Student: What surface does this antibody Fv cover on the putative adenylate kinase from Methanosarcina mazei?

The target sequence is: MLIGLTGTPGTGKTSVSKLLEKRRGWKVVYLNDLIKEEHLYSEVDEERDSVIADMELIRERLSGILEEEKGQHAEKAKVNGEEKENITIIESHLAHYITDIVIVLRAYPPELKKRLEKRGYSEEKINENAEAESIDLILAEAFEWCKKVFEVNTTGRTAEETLGDVEKIIDYILAGKENELQEYIPGSLDWIDSVP

The starting Fv is: VH: EVQLVQSGAEVKKPGASVKVSCKASGYTFTSYAIHWVRQAPGQGLEWIGWINAGNGNTKYSQKFKGRATLTADTSTSTAYLELSSLRSEDTAVYYCARGTYYKPFDYWGQGTLVTVSS VL: DIVMTQSPDSLAVSLGERATINCKSSQSVLYSSYDKNYLAWYQQKPGQPPKLLIYWASTRESGVPDRFSGSGSGTDFTLTISSLQAEDVAVYYCQQYYSTPTFGQGTKVEIK

Predicted starting complex, target first:
Amino acid sequence: MLIGLTGTPGTGKTSVSKLLEKRRGWKVVYLNDLIKEEHLYSEVDEERDSVIADMELIRERLSGILEEEKGQHAEKAKVNGEEKENITIIESHLAHYITDIVIVLRAYPPELKKRLEKRGYSEEKINENAEAESIDLILAEAFEWCKKVFEVNTTGRTAEETLGDVEKIIDYILAGKENELQEYIPGSLDWIDSVP
Amino acid sequence: EVQLVQSGAEVKKPGASVKVSCKASGYTFTSYAIHWVRQAPGQGLEWIGWINAGNGNTKYSQKFKGRATLTADTSTSTAYLELSSLRSEDTAVYYCARGTYYKPFDYWGQGTLVTVSS
Amino acid sequence: DIVMTQSPDSLAVSLGERATINCKSSQSVLYSSYDKNYLAWYQQKPGQPPKLLIYWASTRESGVPDRFSGSGSGTDFTLTISSLQAEDVAVYYCQQYYSTPTFGQGTKVEIK
Repeated sequence: MLIGLTGTPGTGKTSVSKLLEKRRGWKVVYLNDLIKEEHLYSEVDEERDSVIADMELIRERLSGILEEEKGQHAEKAKVNGEEKENITIIESHLAHYITDIVIVLRAYPPELKKRLEKRGYSEEKINENAEAESIDLILAEAFEWCKKVFEVNTTGRTAEETLGDVEKIIDYILAGKENELQEYIPGSLDWIDSVP
Repeated sequence: EVQLVQSGAEVKKPGASVKVSCKASGYTFTSYAIHWVRQAPGQGLEWIGWINAGNGNTKYSQKFKGRATLTADTSTSTAYLELSSLRSEDTAVYYCARGTYYKPFDYWGQGTLVTVSS
Repeated sequence: DIVMTQSPDSLAVSLGERATINCKSSQSVLYSSYDKNYLAWYQQKPGQPPKLLIYWASTRESGVPDRFSGSGSGTDFTLTISSLQAEDVAVYYCQQYYSTPTFGQGTKVEIK
């Protein structure tokens, strides 16, 4: 099972993903790093200091990773006498373009600004991402591309508390109980007035 | 087949309230927001607000905040717009639209004409 | 709020000819990290609700004929009908969804 973990920069995607690996042993693919390290892009946008991802190269590479994970999971299941779903997490602000199931992390824009300042972002980038968060930009894209979308508010919460929500969502999906995830239905947050 | 079916036309006096219904079918009602958009006769389109049908959360255009109330009944898959303190400039066709508030409005109700006249 | 301004207000075009509608936003609706323009086009025929034609500035909605195309970026956008058909007589609206949704004033397209 492939699950995207996405959100505006600074919402805690990386921290939560690392905790998922540690606590649950699930495979996490840090997609932005993979794209850069393996040159899964068609061009470089020097003006914006970014790369234009090549979705075909990414899908091919992920297909190989998923086949490797299936082989390892099936062998472990035979040895242990357990039959558990194999979980792979795609961590990226691009994850919602390539997964059918996505969890979108959200943060109150003033808090997001503070997080990004600590990471050394420029004022222009901080303002752009705070505005994007206030208008639900990433969430709106997730709804277009993904079959199942869940929303988690990280405002005022630790990475461990956010991890609990993410684990609940995934565990409920695995149990066929996603219709009980009313708390995580998108559209519950309204922060448009939080950005000048 | 996704369908949004609205209640019939209304005639109201200034100062009254109106409540328009929008019954959804053909999709999971609680997984989408319902937006409300109005169009005065011969005029363009004006966004009023949205309601998350799954949890009841709302957002309103500043122009309508305090006068518009959006609700949803998950048992009947029906969204409602209530507009209070009606004035003649509120005469319009009122549409419900499915979109997620995250993407443009892909399905629209047939519209409900609300006429406010003394 | 982001103000959307269309031009022209009305347009008369002969059958089979090209119709071009412009839309300008008061601020950019481009999220540069994804190279995505948060702009949609709607068609509205008399007595009917609007119908979604184009979203993300250039992506056609399912079932929309190939003669409809969208282009532009940032603040300047265009809807083109490459060969006008009789059934294309309508009012066309642009709409941004980068923030609180707002619509252009509409462009009426008629047969010359």

Tutor: The surface to consider is mostly helical, with adjoining loops and strands. Structures and changes in binding alike are computed here, not measured. Numbering runs sequentially along each chain, and residues without a heavy-chain or light-chain label are the target's.

Student: How does the first trial, heavy-chain Lys59Asn and Tyr101His, fare?

Tutor: It ranks as poorly as the start. Neither design can be placed reliably on the target, so there are no contacts to compare. The start remains the running best.

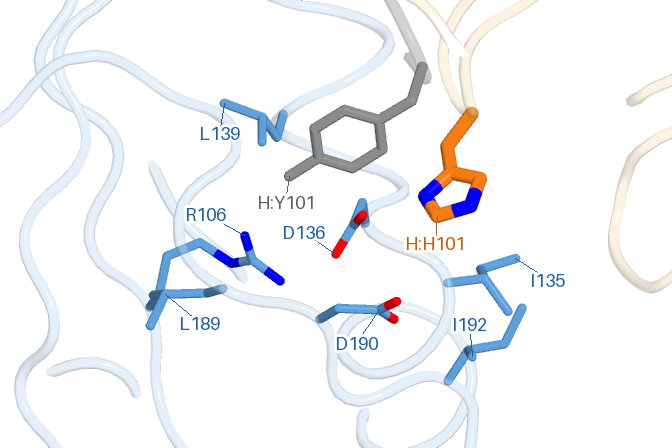
Heavy-chain Tyr101His is shown with target Ile135, Asp136 and Leu139, with the old side chain gray, the new one orange and target residues blue. These views use one predicted model apiece and draw its polar contacts as dashes; the text goes by what most predictions agree on, which may be fewer bonds.

Student: What about light-chain Tyr34Arg, Asp35Asn and Lys36Ser?

Tutor: They bring a large predicted gain and become the running best. The Fv now has a defined pose. In CDR-L1, light-chain Arg34 lies against His93, Leu94 and Tyr97, hydrogen-bonds to Tyr97 and the His93 backbone, and forms a salt bridge with Glu141. Light-chain Asn35 hydrogen-bonds to Ser50 and Asp45, which might have repelled the old aspartate. Light-chain Ser36 makes no lasting contact, and no substitution can be credited alone.

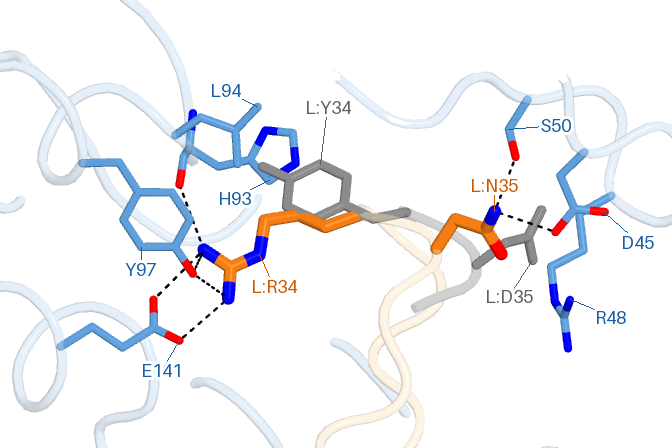
Light-chain Tyr34Arg and Asp35Asn appear with target Asp45, His93, Tyr97 and Glu141, the old binder overlaid on the new pose.

Student: And heavy-chain Ala33Ser with light-chain Ser33Asp?

Tutor: That ranks far worse, leaving no dependable pose. Heavy-chain Ala33 rests against Glu144 in the running best, while light-chain Ser33 hydrogen-bonds to Asn129 and, through its backbone, His93. A charge may fit that polar site badly.

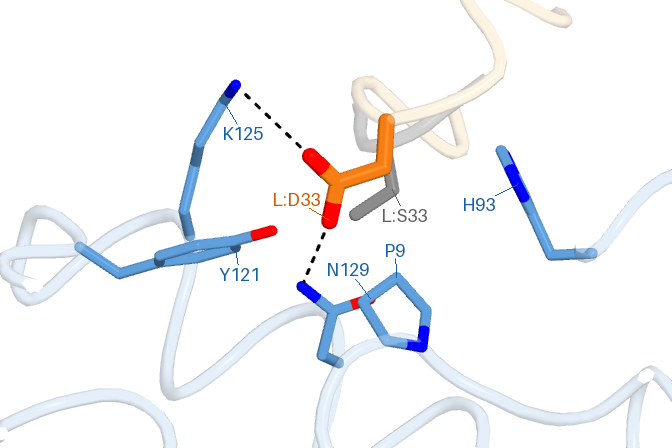
Light-chain Ser33Asp is drawn with target His93, Lys125 and Asn129.

Student: What comes of heavy-chain Ser31Asp and light-chain Arg34His?

Tutor: The pair is superior by the score and carries forward. Heavy-chain Asp31 turns a glancing contact with Lys147 into a salt bridge, although like-charged Asp100 is nearby. Light-chain His34 loses the Glu141 salt bridge but keeps the contacts with His93, Leu94 and Tyr97, suggesting that packing and hydrogen bonding suffice there.

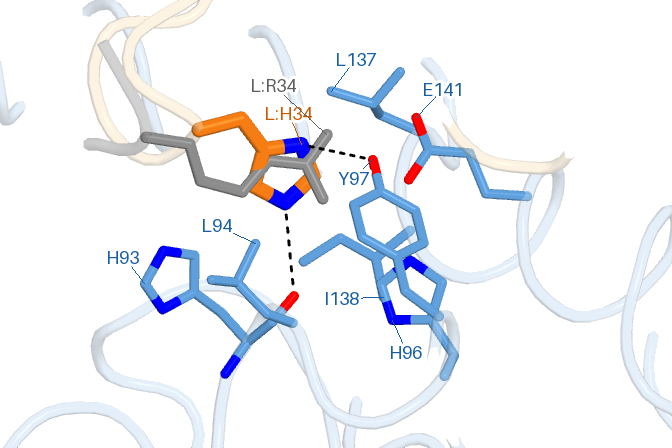
Light-chain Arg34His is shown with target His93, Leu94, Tyr97 and Glu141.

Student: How about heavy-chain Gly99Tyr and Tyr101Ile, plus light-chain Ser32Glu, Asn35Thr and Tyr98Leu?

Tutor: The result is a predicted loss. Heavy-chain Tyr99 gains contact with Glu144, but heavy-chain Ile101 lacks the old tyrosine's hydrogen bond to Arg59. Light-chain Glu32 and Thr35 find new partners, including His93 and Arg48 respectively, while light-chain Ser33 and His34 lose their hydrogen bonds to His93. Disturbing that network may outweigh the additions.

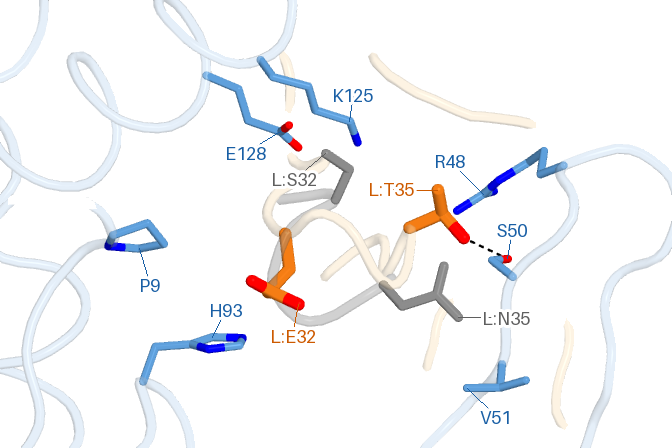
Light-chain Asn35Thr and Ser32Glu appear with target Arg48, Ser50, His93 and Glu128.

Student: What do light-chain His34Asn, Ser36Lys and Ser99Arg do?

Tutor: They rank far worse than the running best, and the pose becomes uncertain. Of the replaced residues, only light-chain His34 touches the target consistently, so losing its ring against His93, Leu94 and Tyr97 is a plausible cause.

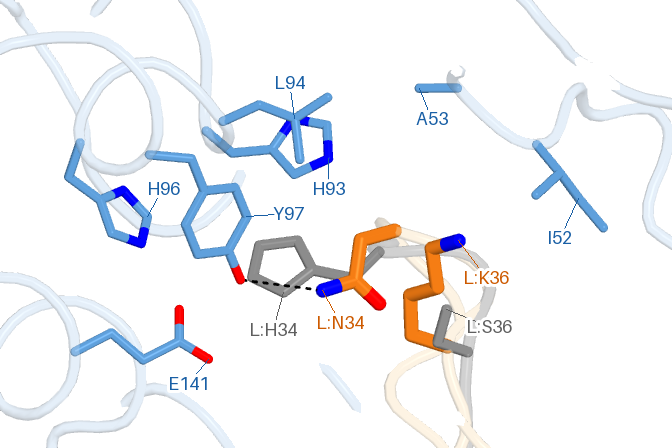
Light-chain His34Asn and Ser36Lys are drawn with target Ile52, His93 and Tyr97.

Student: And light-chain Ser33Arg, His34Asn and Ser36Lys?

Tutor: A large predicted loss follows, again without a trustworthy pose. Besides removing that ring, this trial puts a bulky arginine where serine hydrogen-bonds to Asn129, which could crowd the loop.

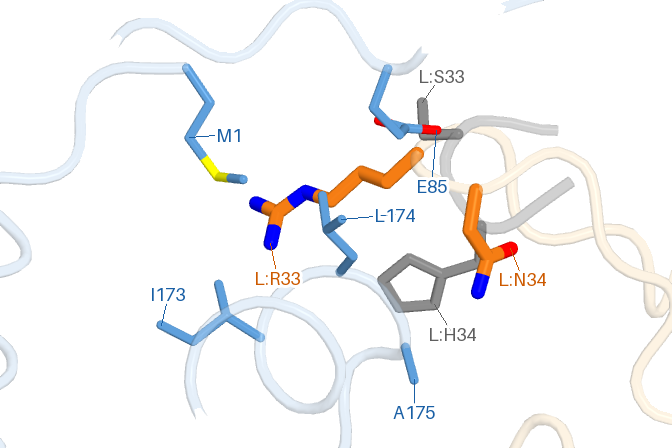
Light-chain His34Asn and Ser33Arg appear with target Glu85, Ile173 and Leu174, the old binder overlaid on the new pose.

Student: Where does heavy-chain His35Ala with light-chain Ser32Arg land?

Tutor: It is far inferior by the score, and its placement is unresolved. In the running best, heavy-chain His35 hydrogen-bonds to Glu144, and light-chain Ser32 to Glu128, beside Arg48. Alanine cannot supply the first bond, and arginine may be repelled by Arg48; either could be responsible.

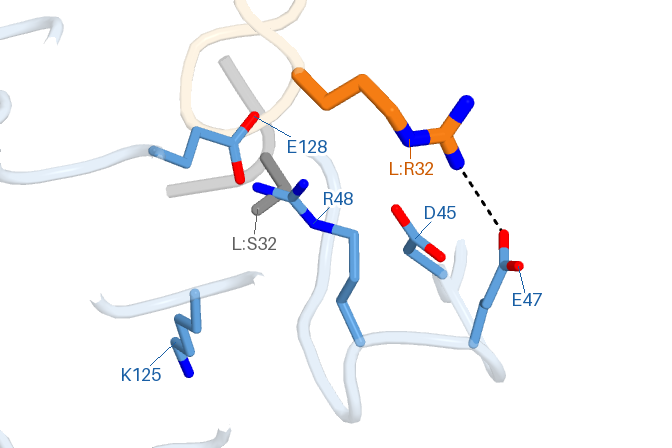
Light-chain Ser32Arg is shown with target Arg48, Lys125 and Glu128.

Student: What happens with heavy-chain Ala33Ser, Thr100Ser, Lys103Arg and Phe105Leu, plus light-chain Ser36Lys?

Tutor: This ranks better and becomes the running best. Heavy-chain Ser33 keeps alanine's contact with Glu144 and adds a hydrogen bond, a natural pairing of hydroxyl and carboxylate. Heavy-chain Ser100 settles against Trp145, which threonine only grazes. The other three have no persistent contacts, though indirect effects are possible. Heavy-chain Ala33Ser and light-chain Ser36Lys are tolerated here, so their earlier companions look likelier to explain those losses.

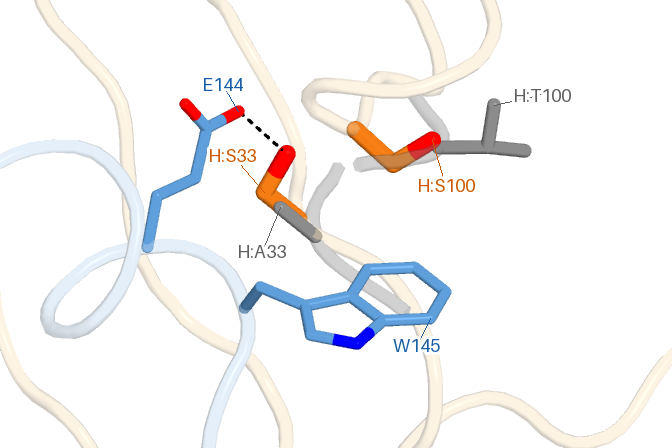
Heavy-chain Ala33Ser and Thr100Ser are drawn with target Glu144 and Trp145.

Student: How do heavy-chain Ser100Gly and Tyr101Arg do with light-chain Pro101Arg?

Tutor: They give a predicted gain, and all three carry forward. Heavy-chain Arg101 gives up tyrosine's bond to Arg59 but still lies along Tyr97 and Trp145. It also hydrogen-bonds to the backbones of His96, Thr99 and Trp145 and pairs with Asp100. Light-chain Arg101 forms a salt bridge with Glu144, where proline has no regular contact, while heavy-chain Gly100 only brushes Trp145. Long, positive side chains seem to suit these acidic spots.

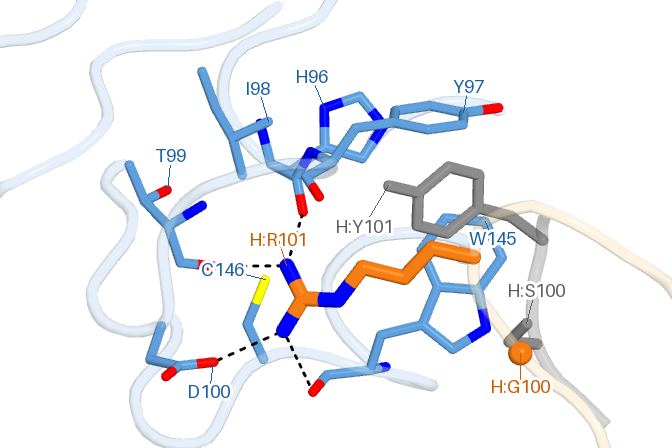
Heavy-chain Tyr101Arg and Ser100Gly appear with target His96, Tyr97, Asp100 and Trp145.

Student: What about heavy-chain Gly99His and Arg103Thr?

Tutor: That ranks slightly worse. Glycine only skims Glu144, whereas heavy-chain His99 leans on Trp145 and hydrogen-bonds to it through its own backbone. Heavy-chain position 103 has no stable contact either way, so the contacts don't explain the dip.

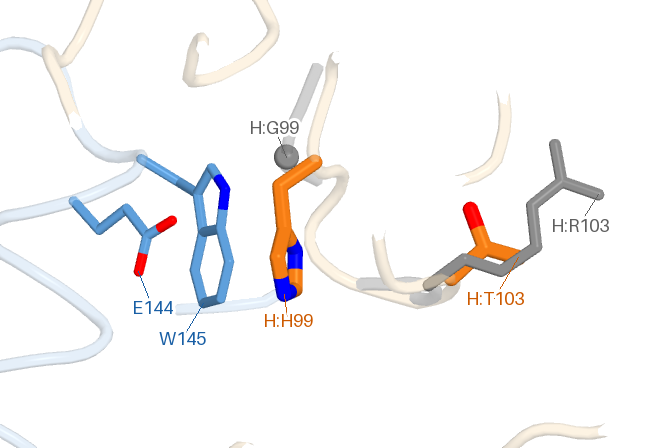
Heavy-chain Gly99His and Arg103Thr are shown with target Glu144 and Trp145.

Student: And heavy-chain Gly100Ser with Arg101Tyr?

Tutor: This reversal is inferior by the score. Tyrosine touches Met55, Tyr97 and Trp145, but arginine's salt bridge and bonds to the target backbone disappear, and heavy-chain Tyr102 loses its hold on Tyr97. Since light-chain Arg101 stays, the heavy-chain pair appears to matter in its own right, probably through the arginine.

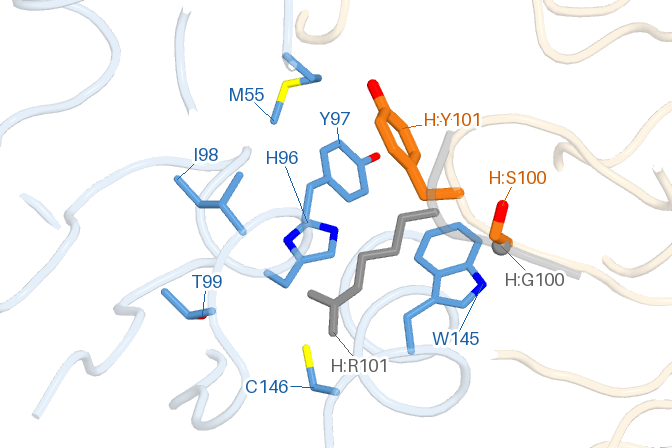
Heavy-chain Arg101Tyr and Gly100Ser are drawn with target Met55, Tyr97 and Trp145.

Student: What follows from heavy-chain Gly99Arg and Arg103Thr?

Tutor: It is a slight predicted loss. Heavy-chain Arg99 adds packing against Trp145 and a salt bridge with Glu144, so again the contacts offer no explanation. Both slight losses share heavy-chain Arg103Thr and remove a glycine; either change might alter the loop's shape.

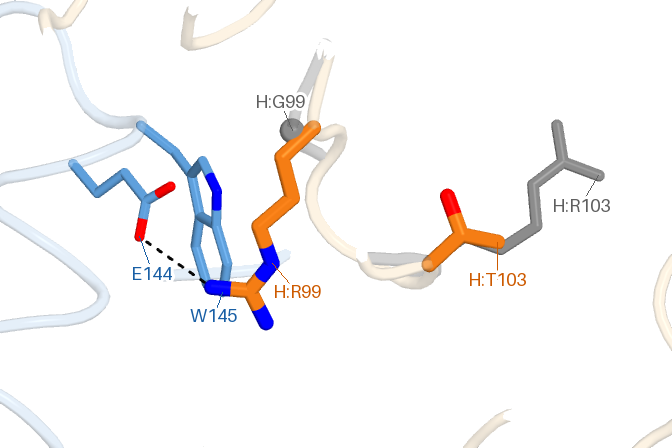
Heavy-chain Gly99Arg and Arg103Thr appear with target Glu144 and Trp145.

Student: How does light-chain Leu30Asp fare alone?

Tutor: It ranks about level, so the running best stands. Leucine hardly reaches Arg48 or Glu128. Aspartate forms a salt bridge with the former but approaches the latter's negative charge, and the effects may cancel.

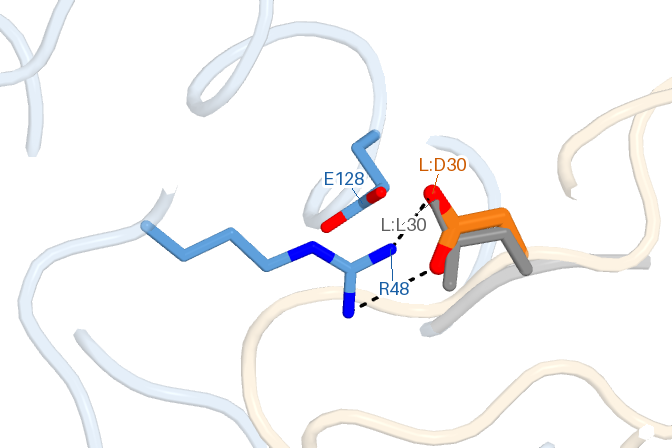
Light-chain Leu30Asp is shown with target Arg48 and Glu128.

Student: Which design is best overall?

Tutor: The one completed by heavy-chain Ser100Gly and Tyr101Arg with light-chain Pro101Arg. It also carries heavy-chain Asp31, Ser33, Arg103 and Leu105, and light-chain His34 and Asn35. It ranks far better than the start, with a confidently predicted interface.

Its sequence is: VH: EVQLVQSGAEVKKPGASVKVSCKASGYTFTDYSIHWVRQAPGQGLEWIGWINAGNGNTKYSQKFKGRATLTADTSTSTAYLELSSLRSEDTAVYYCARGGRYRPLDYWGQGTLVTVSS VL: DIVMTQSPDSLAVSLGERATINCKSSQSVLYSSHNKNYLAWYQQKPGQPPKLLIYWASTRESGVPDRFSGSGSGTDFTLTISSLQAEDVAVYYCQQYYSTRTFGQGTKVEIK

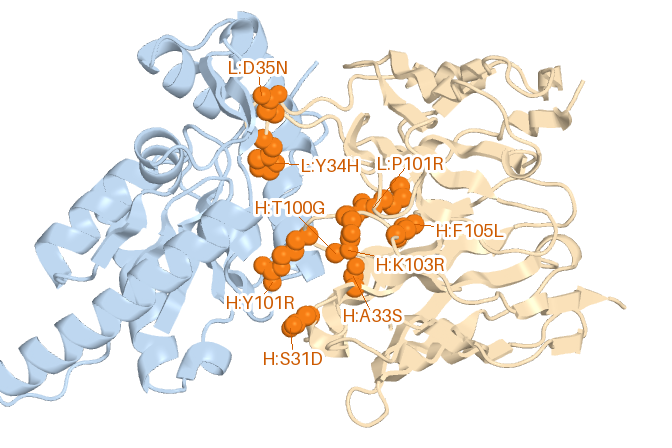
The whole final complex shows the target in pale blue and the binder in pale orange, with side chains that differ from the start as orange spheres.

Student: So what does this target want from a binder?

Tutor: The predictions favor hydrogen-bond donors and positive charge around Glu144, supplied by heavy-chain Ser33 and His35 and light-chain Arg101. They favor arginine at heavy-chain 101, reaching past Tyr97 and Trp145 to Asp100, and apparently an acid at heavy-chain 31, facing Lys147. Along Glu128, Asn129 and His93, they favor small polar side chains at light-chain 32 and 33, followed by one that both packs and hydrogen-bonds at light-chain 34. Aromatics add packing, including heavy-chain Trp50 on Phe143 and light-chain Tyr31, Tyr38 and Tyr98 around Leu137.

Because most substitutions come in groups, the cautions are inferences: avoid charge or bulk at light-chain 32 and 33, asparagine at light-chain 34 and alanine at heavy-chain 35. Extra contacts alone, as at heavy-chain 99, do not guarantee a predicted gain.